Scientist: The target is a DUF1667 domain-containing protein from Dictyoglomus: MKKNLTCIVCPLGCHLEIEVIHGEIIVKGNKCERGKSYAEEEIKSPKRVLTTTVKIKNGKYNVVPVKTTGPIPKDYLFELLKKLADIEIEAPVPQGFKVLEKVYQEVDVVTTRSMEKREITKNIKDIKNKASNPT

The starting design is a 91-residue minibinder: GDDEIDEELIELQMTIVEAIKSLNEMGEMEFVYRAMKNLRDVTEEYAGKRVRRPVLKIIDKYMAMGDLSSDEVDKMVSELRILLRKLLASR

The predicted pose of the binder on its target:
Amino acid sequence: MKKNLTCIVCPLGCHLEIEVIHGEIIVKGNKCERGKSYAEEEIKSPKRVLTTTVKIKNGKYNVVPVKTTGPIPKDYLFELLKKLADIEIEAPVPQGFKVLEKVYQEVDVVTTRSMEKREITKNIKDIKNKASNPT
Amino acid sequence: GDDEIDEELIELQMTIVEAIKSLNEMGEMEFVYRAMKNLRDVTEEYAGKRVRRPVLKIIDKYMAMGDLSSDEVDKMVSELRILLRKLLASR
């Protein structure tokens, strides 16, 4: 496996090349040991922004899209997905509504769209069926 | 009505498709299947006639294969993206 990234440890901004051979992490292009350690951490704990949906009660639709406000490590992803799968929020919500806070450091889970509350509109056939004479 | 293309629904469907792609890239196949079911359910419950049938046809084709590879999920994502863009353009 090969990966290129820019070191952010200091203003020098070394261009790093990372190679994994037989489980060994080989870092090239670093000018200091902190650059090597930064590259090794990036390989061991890759981070990604999660985009998914959560359940929403009384909304125009029954799910609302959400995302993390920044990348999270893969190791935290499964726990976050389990937690989000059990969450049901209540409409209405604005865009940017914090569904969960500080799921990893300062990263939150927020809605990416607003969701209006659903108006209950009864079907004409349903009204006719319910209009039968009760005893 | 039921013959109209709902742009807001298409945008929701596209967001779920992007979630499927992201989960597939992470190798979280249980949640890939959950997101596919969410897309199917949203489509079946809320889509009008012009959207429901063609979207469900794609989802159900891939669900019928059994255990999906990462490449098969990516192929489904691509087919859904193309379809949803076409439906939005034809509204």
């Amino acid at each position: 496996m090969k990966k290129n990234l820019t070191c952010i440890v200091c203003p020098l901004g070394c261009h790093l090349e990372i190679e994994v051979i037989h489980g060994e992490i080989i870092v090239k292009g670093n000018k200091c040991e902190r650059g090597k350690s930064y590259a090794e951490e990036e390989i061991k704990s890759p981070k990604r922004v999660l985009t998914t949906t959560v359940k929403i009660k009384n909304g125009k639709y029954n799910v609302v899209p959400v995302k993390t406000t920044g990348p999270i490590p893969k190791d935290y992803l499964f726990e976050l997905l389990k937690k989000l799968a059990d969450i049901e929020i209540e409409a209405p919500v604005p865009q940017g509504f914090k569904v969960l806070e500080k799921v990893y450091q300062e990263v939150d889970v927020v809605t990416t769209r607003s969701m209006e509350k659903r108006e209950i509109t009864k079907n004409i056939k349903d009204i006719k069926n319910k209009a039968s004479n009760p005893t | 009505g039921d013959d109209e293309i709902d742009e807001e629904l298409i945008e929701l469907q596209m967001t779920i498709v992007e979630a499927i792609k992201s989960l597939n890239e992470m190798g979280e196949m249980e949640f890939v299947y959950r997101a596919m079911k969410n897309l199917r359910d949203v489509t079946e419950e809320y889509a009008g006639k012009r959207v429901r049938r063609p979207v469900l046809k794609i989802i159900d084709k891939y669900m019928a294969m059994g255990d999906l590879s990462s490449d098969e999920v990516d192929k489904m994502v691509s087919e859904l993206r193309i379809l949803l863009r076409k439906l939005l353009a034809s509204r």

What does the site look like?

Colleague: Every structure and outcome here is a prediction, with no binding measurements behind it. The target offers helix residues, including Leu77, Phe78 and Leu81, strand residues such as Thr51 to Thr53 and Pro65, and loops bearing Arg48, Lys60, Tyr61 and Arg113. The binder meets them mainly with its first two helices.

Scientist: What does Leu9Val do in the first helix?

Colleague: Predicted binding is weaker. Leu9 rests against the target's Tyr61, and the mutant cannot be placed reliably. Valine is shorter and less suited to helices, either of which could matter.

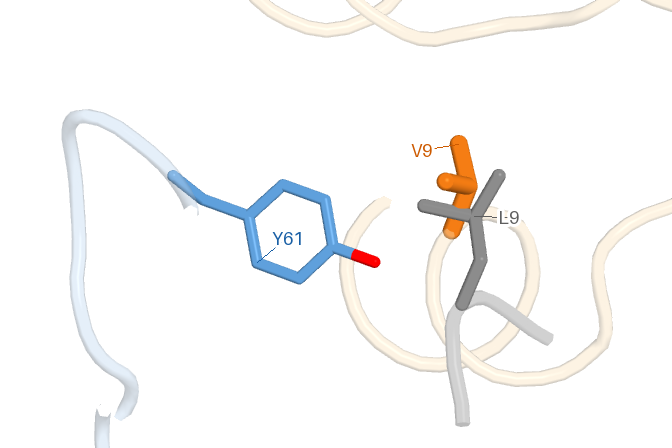
Leu9Val beside target Tyr61, with the old side chain gray, the new one orange and target residues blue. Here and below, any dashes link polar atoms that lie close in one sampled model; the description keeps to bonds found in a majority of the models.

Scientist: And Ala35Glu, in the second helix?

Colleague: Computed binding goes up sharply. Alanine has no lasting contact, whereas glutamate hydrogen-bonds to the target's Thr52 and Thr53, including the Thr53 backbone. Its carboxylate probably reaches donors that alanine leaves unused. This mutant becomes the parent sequence, on which further mutations are made.

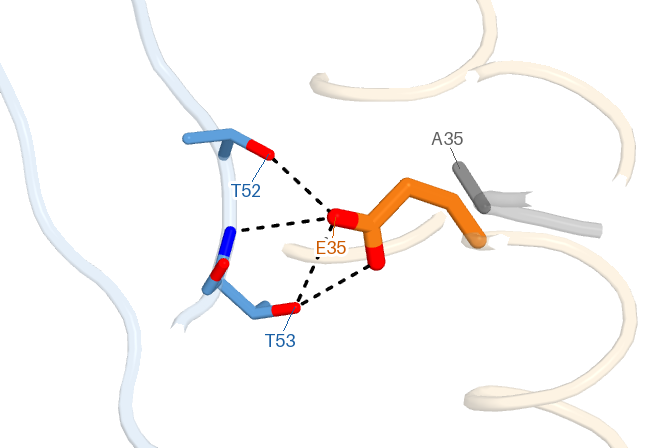
Ala35Glu with target Thr52 and Thr53.

Scientist: What about Glu8Ile with Leu9Met?

Colleague: That pair comes out far behind in the prediction, with no dependable placement. Both original residues touch the target's Tyr61, and Glu8 forms a salt bridge with its Lys60. Isoleucine cannot pair with that charge, though either mutation could be responsible.

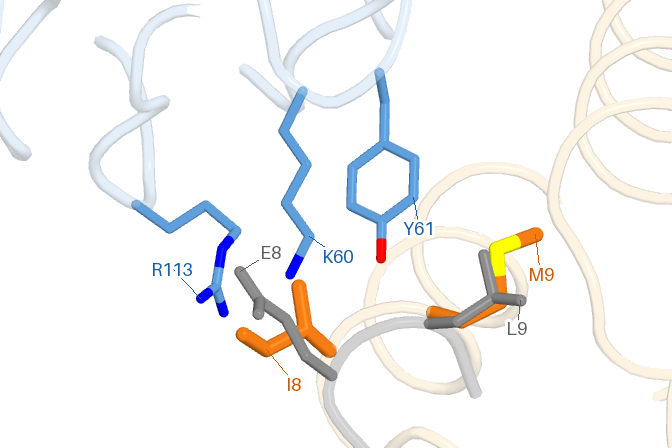
Glu8Ile and Leu9Met near target Lys60, Tyr61 and Arg113.

Scientist: How about Glu8Trp with Glu11Phe?

Colleague: Together they are predicted to destabilize the complex greatly. Aromatic rings replace first-helix acids, one paired with the target's Lys60 and one grazing its Arg113. Losing negative charge beside these basic residues may be the cost, but the mutant's position is uncertain.

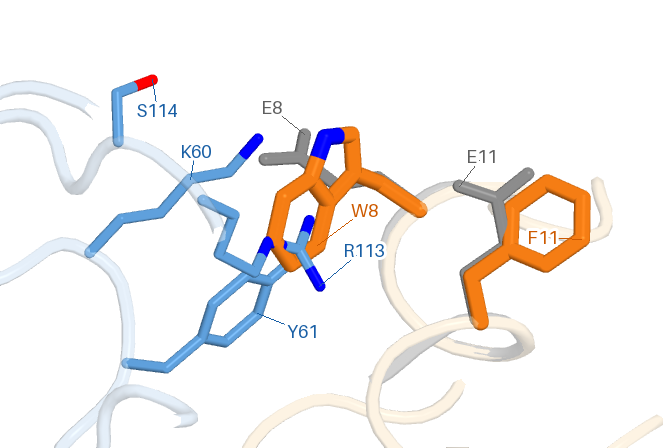
Glu8Trp and Glu11Phe overlaid on the parent's pose, near target Lys60, Tyr61 and Arg113.

Scientist: In the second helix, what happens with Phe31Trp plus Val42Ile?

Colleague: Predicted binding is much weaker. Phe31 lies against the target's Phe78, Leu81 and Lys82; tryptophan gives up Phe78 and touches Ala85 instead. Position 42 only brushes the target either way. I suspect the larger ring fits poorly, though the mutations are not separated.

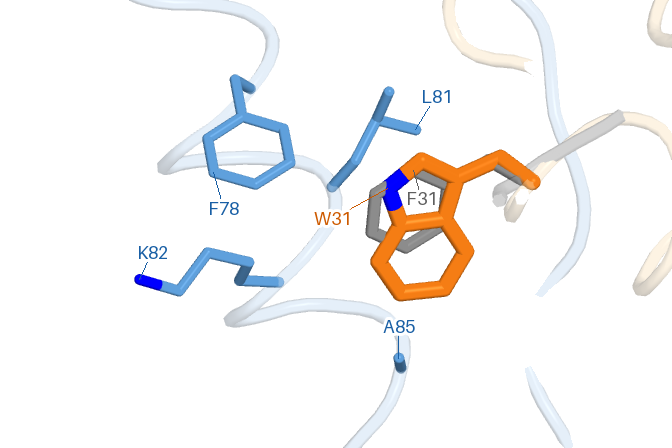
Phe31Trp among target Phe78, Leu81, Lys82 and Ala85.

Scientist: And Leu12Trp, in the first helix?

Colleague: It is computed to be highly unfavorable. Leucine sits against the target's Tyr61 and Pro65. Tryptophan keeps those, adds Val64, Arg113 and Met115, and hydrogen-bonds to the Val63 backbone, while the binder's Glu8 slips off target Tyr61. These contacts don't readily explain the loss: touching more residues need not mean fitting better.

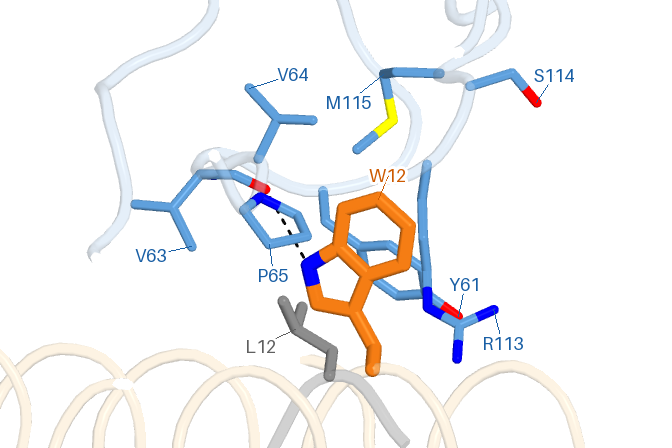
Leu12Trp with target Tyr61, Val63, Val64, Pro65, Arg113 and Met115.

Scientist: What does Phe31Leu do?

Colleague: Computed binding goes down steeply. Leucine still meets the target's Phe78 and Leu81 but misses Lys82, and contacts shift elsewhere. Being hydrophobic is apparently not enough; phenylalanine's flat ring may match this helix surface better.

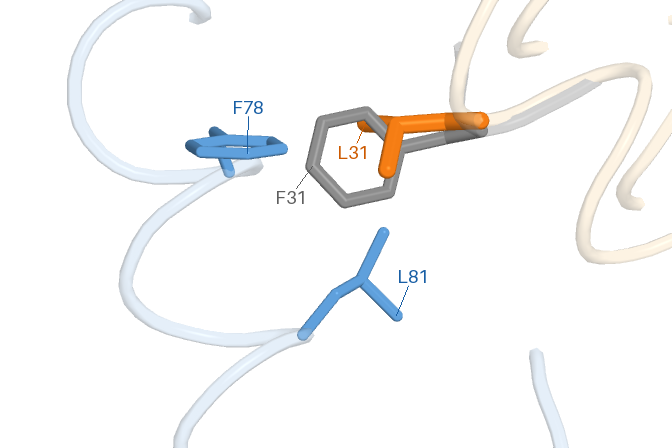
Phe31Leu by target Phe78 and Leu81, with the parent overlaid on the mutant's pose.

Scientist: And Leu23Tyr?

Colleague: It comes out far behind in the prediction. Leu23, in the first helix, touches the target's Leu81, and the mutant has no trustworthy bound arrangement. A bigger ring with a hydroxyl may not fit this nonpolar spot.

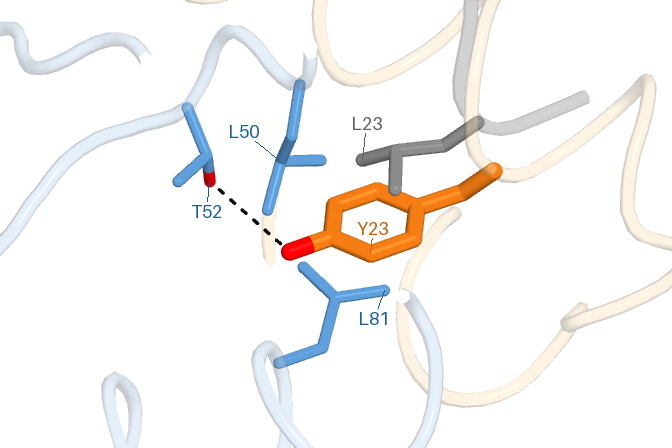
Leu23Tyr near target Leu50, Thr52 and Leu81.

Scientist: What about Ser22Asn, next door?

Colleague: Predicted binding is stronger. Serine has no consistent partner, but asparagine hydrogen-bonds to the target's Val49 and Thr51 backbone and to the Thr51 side chain. Its amide reaches farther and can both donate and accept, which plausibly suits exposed backbone. Asn22 joins Glu35 in the parent sequence.

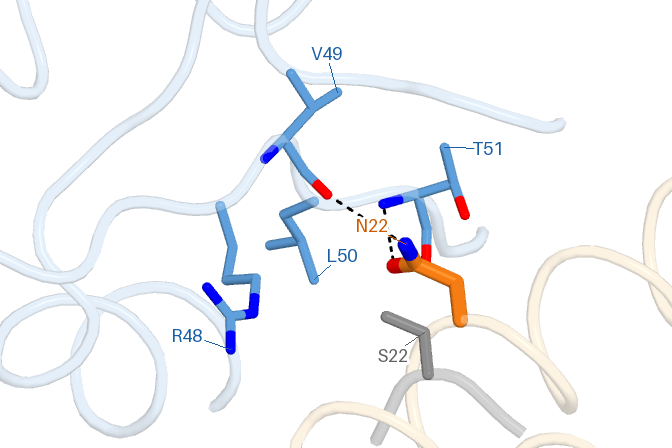
Ser22Asn alongside target Arg48, Val49, Leu50 and Thr51.

Scientist: How does Leu12Met with Ile16Val fare?

Colleague: The combination is computed to be unfavorable. Methionine keeps leucine's partners and adds the target's Val63, which position 16 stops brushing. The binder's Asp6 and Tyr46 lose their hydrogen bonds to target Tyr61 and Asn62, so the pair may subtly disturb the fit against that loop.

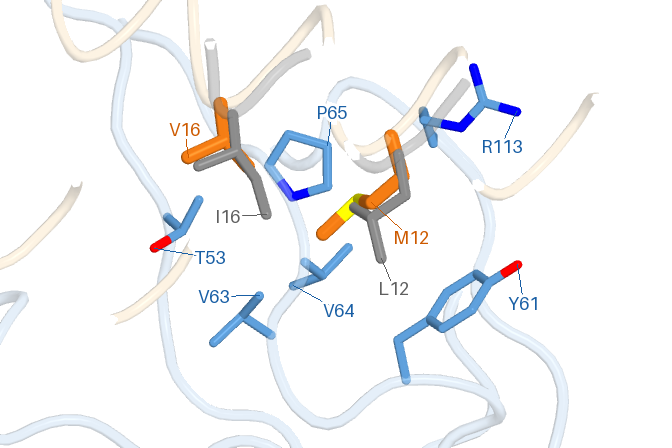
Leu12Met and Ile16Val with target Thr53, Tyr61, Val63 and Pro65.

Scientist: And Arg34Met with Asn38Ile, in the second helix?

Colleague: Predicted binding is about the same. Hydrogen bonds to the target's Ala85 backbone and Thr53 disappear, while Met34 stays against Ala85 and Ile38 meets target Val63. Nonpolar contact may offset the lost bonds. The parent sequence stays as it is.

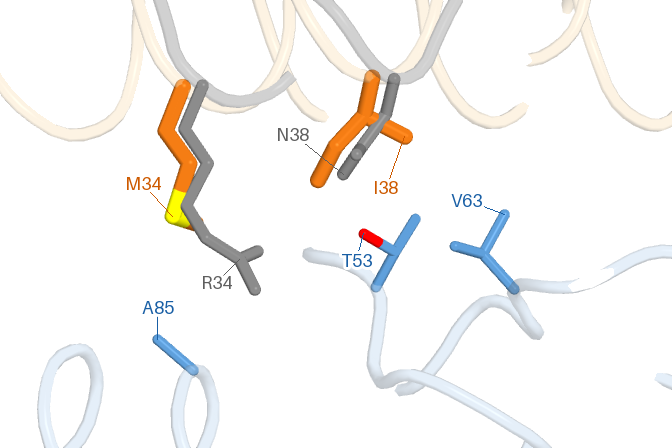
Arg34Met and Asn38Ile near target Thr53, Val63 and Ala85.

Scientist: What do Thr15Glu and Met26Asn do in the first helix?

Colleague: They are predicted to stabilize the complex. Glu15 keeps threonine's contact with the target's Pro65, adding a hydrogen bond to Thr112 and a salt bridge to Arg113. Asn26 drops methionine's contact with target Leu50, stays against Arg48 and Leu77, and hydrogen-bonds to Arg48. Polar partners for these arginines probably help, though neither mutation can be credited alone. Both enter the parent sequence.

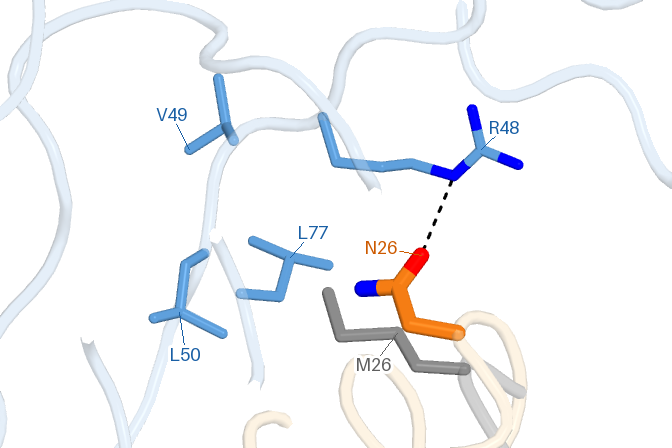
Met26Asn beside target Arg48, Leu50 and Leu77.

Scientist: What about Phe31Asp?

Colleague: Computed binding goes down a long way. Of the ring's target partners, Phe78, Leu81 and Lys82, aspartate retains only Leu81. It likely covers too little of this patch, and places a charge against nonpolar surface.

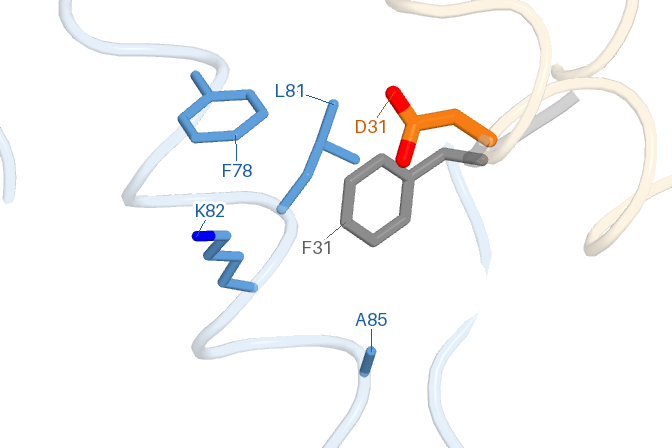
Phe31Asp with target Phe78, Leu81 and Lys82.

Scientist: And Glu35Met?

Colleague: That mutant comes out behind in the prediction. Methionine touches the target's Thr52 and Thr53 but lacks glutamate's hydrogen bonds. Since alanine also trails glutamate, the polar bonding seems to matter beyond simply filling space.

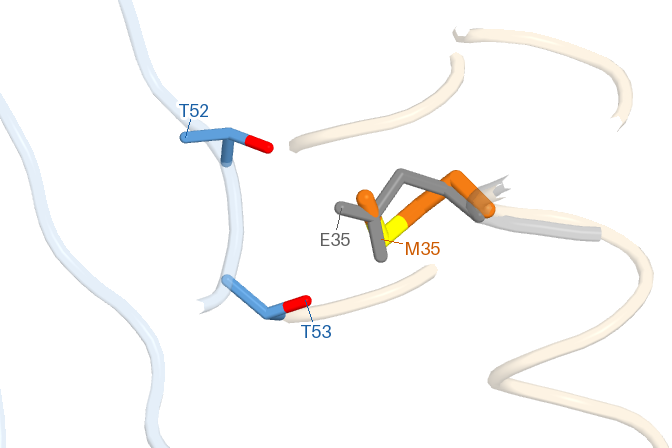
Glu35Met next to target Thr52 and Thr53.

Scientist: How about Leu12Glu with Asn22Tyr?

Colleague: Predicted binding is far weaker. Glu12 gains a salt bridge to the target's Arg113 but abandons Tyr61 and Pro65, and the binder's Asp6 and Glu8 also lose contacts with Tyr61. Tyr22 gives up asparagine's bonds to the target backbone and finds no stable partner. Either mutation, or both, could account for it.

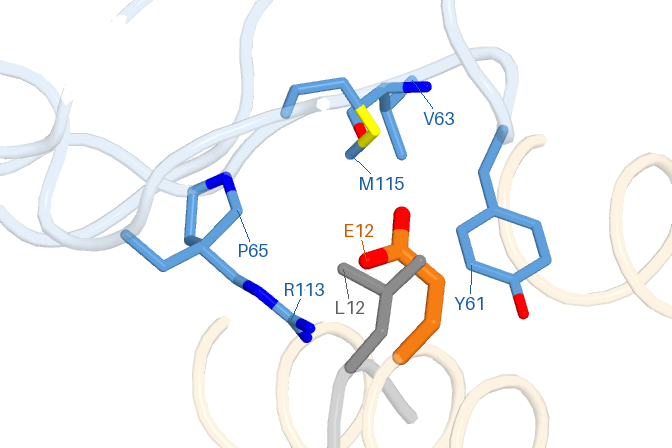
Leu12Glu near target Tyr61, Pro65 and Arg113.

Scientist: And Tyr46Asn, in the second helix?

Colleague: Computed binding is essentially unchanged, and the parent sequence keeps tyrosine. Asparagine still touches the target's Tyr61 but loses the packing and backbone hydrogen bond with Asn62, suggesting that those contribute little.

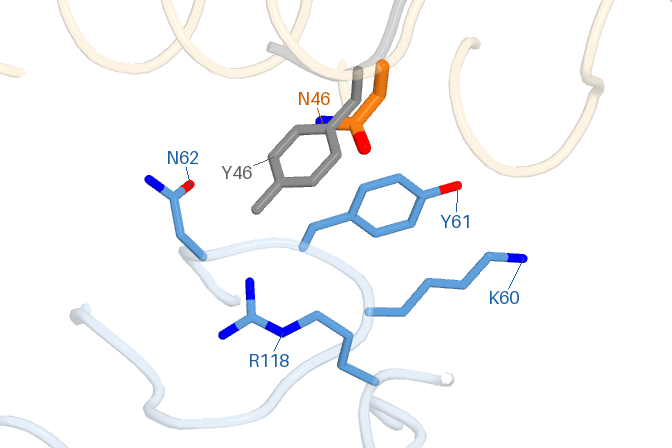
Tyr46Asn by target Lys60, Tyr61 and Asn62.

Scientist: Which design is best overall?

Colleague: The one carrying Thr15Glu, Ser22Asn, Met26Asn and Ala35Glu, which comes out far ahead of the start in the prediction and has a confidently modelled interface: GDDEIDEELIELQMEIVEAIKNLNENGEMEFVYREMKNLRDVTEEYAGKRVRRPVLKIIDKYMAMGDLSSDEVDKMVSELRILLRKLLASR

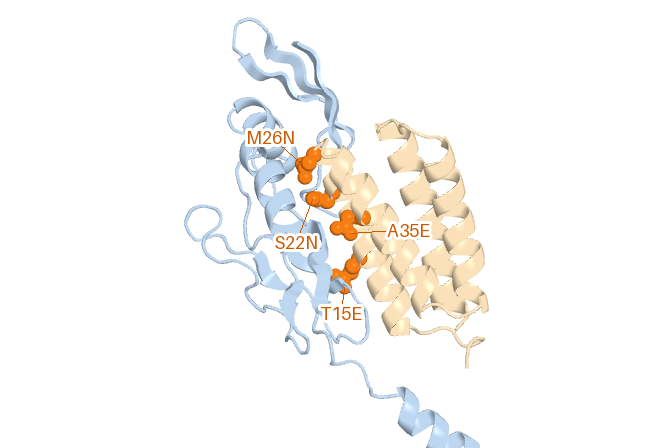
The whole final complex, with the target pale blue, the binder pale orange and side chains that differ from the start as orange spheres.

Scientist: So what does this target want from a binder?

Colleague: The predictions favor hydrogen bonding along the target's Val49 to Thr53 stretch, from glutamate at binder position 35 above all, and asparagine at 22. They also favor Glu15 and Asn26, taken together, facing the target's Arg113 and Arg48.

For nonpolar contacts, they prefer closely fitted side chains: Phe31 and Leu23 against the target's Leu81 helix, and Leu9 and Leu12 against its Tyr61. Acids at binder positions 8 and 11 look worth keeping, though that evidence comes from paired mutations. Positions 34, 38 and 46 appear more tolerant.

The predictions argue against bulky rings at 12 or 23, valine at 9, a smaller or charged residue at 31, and a nonpolar one at 35.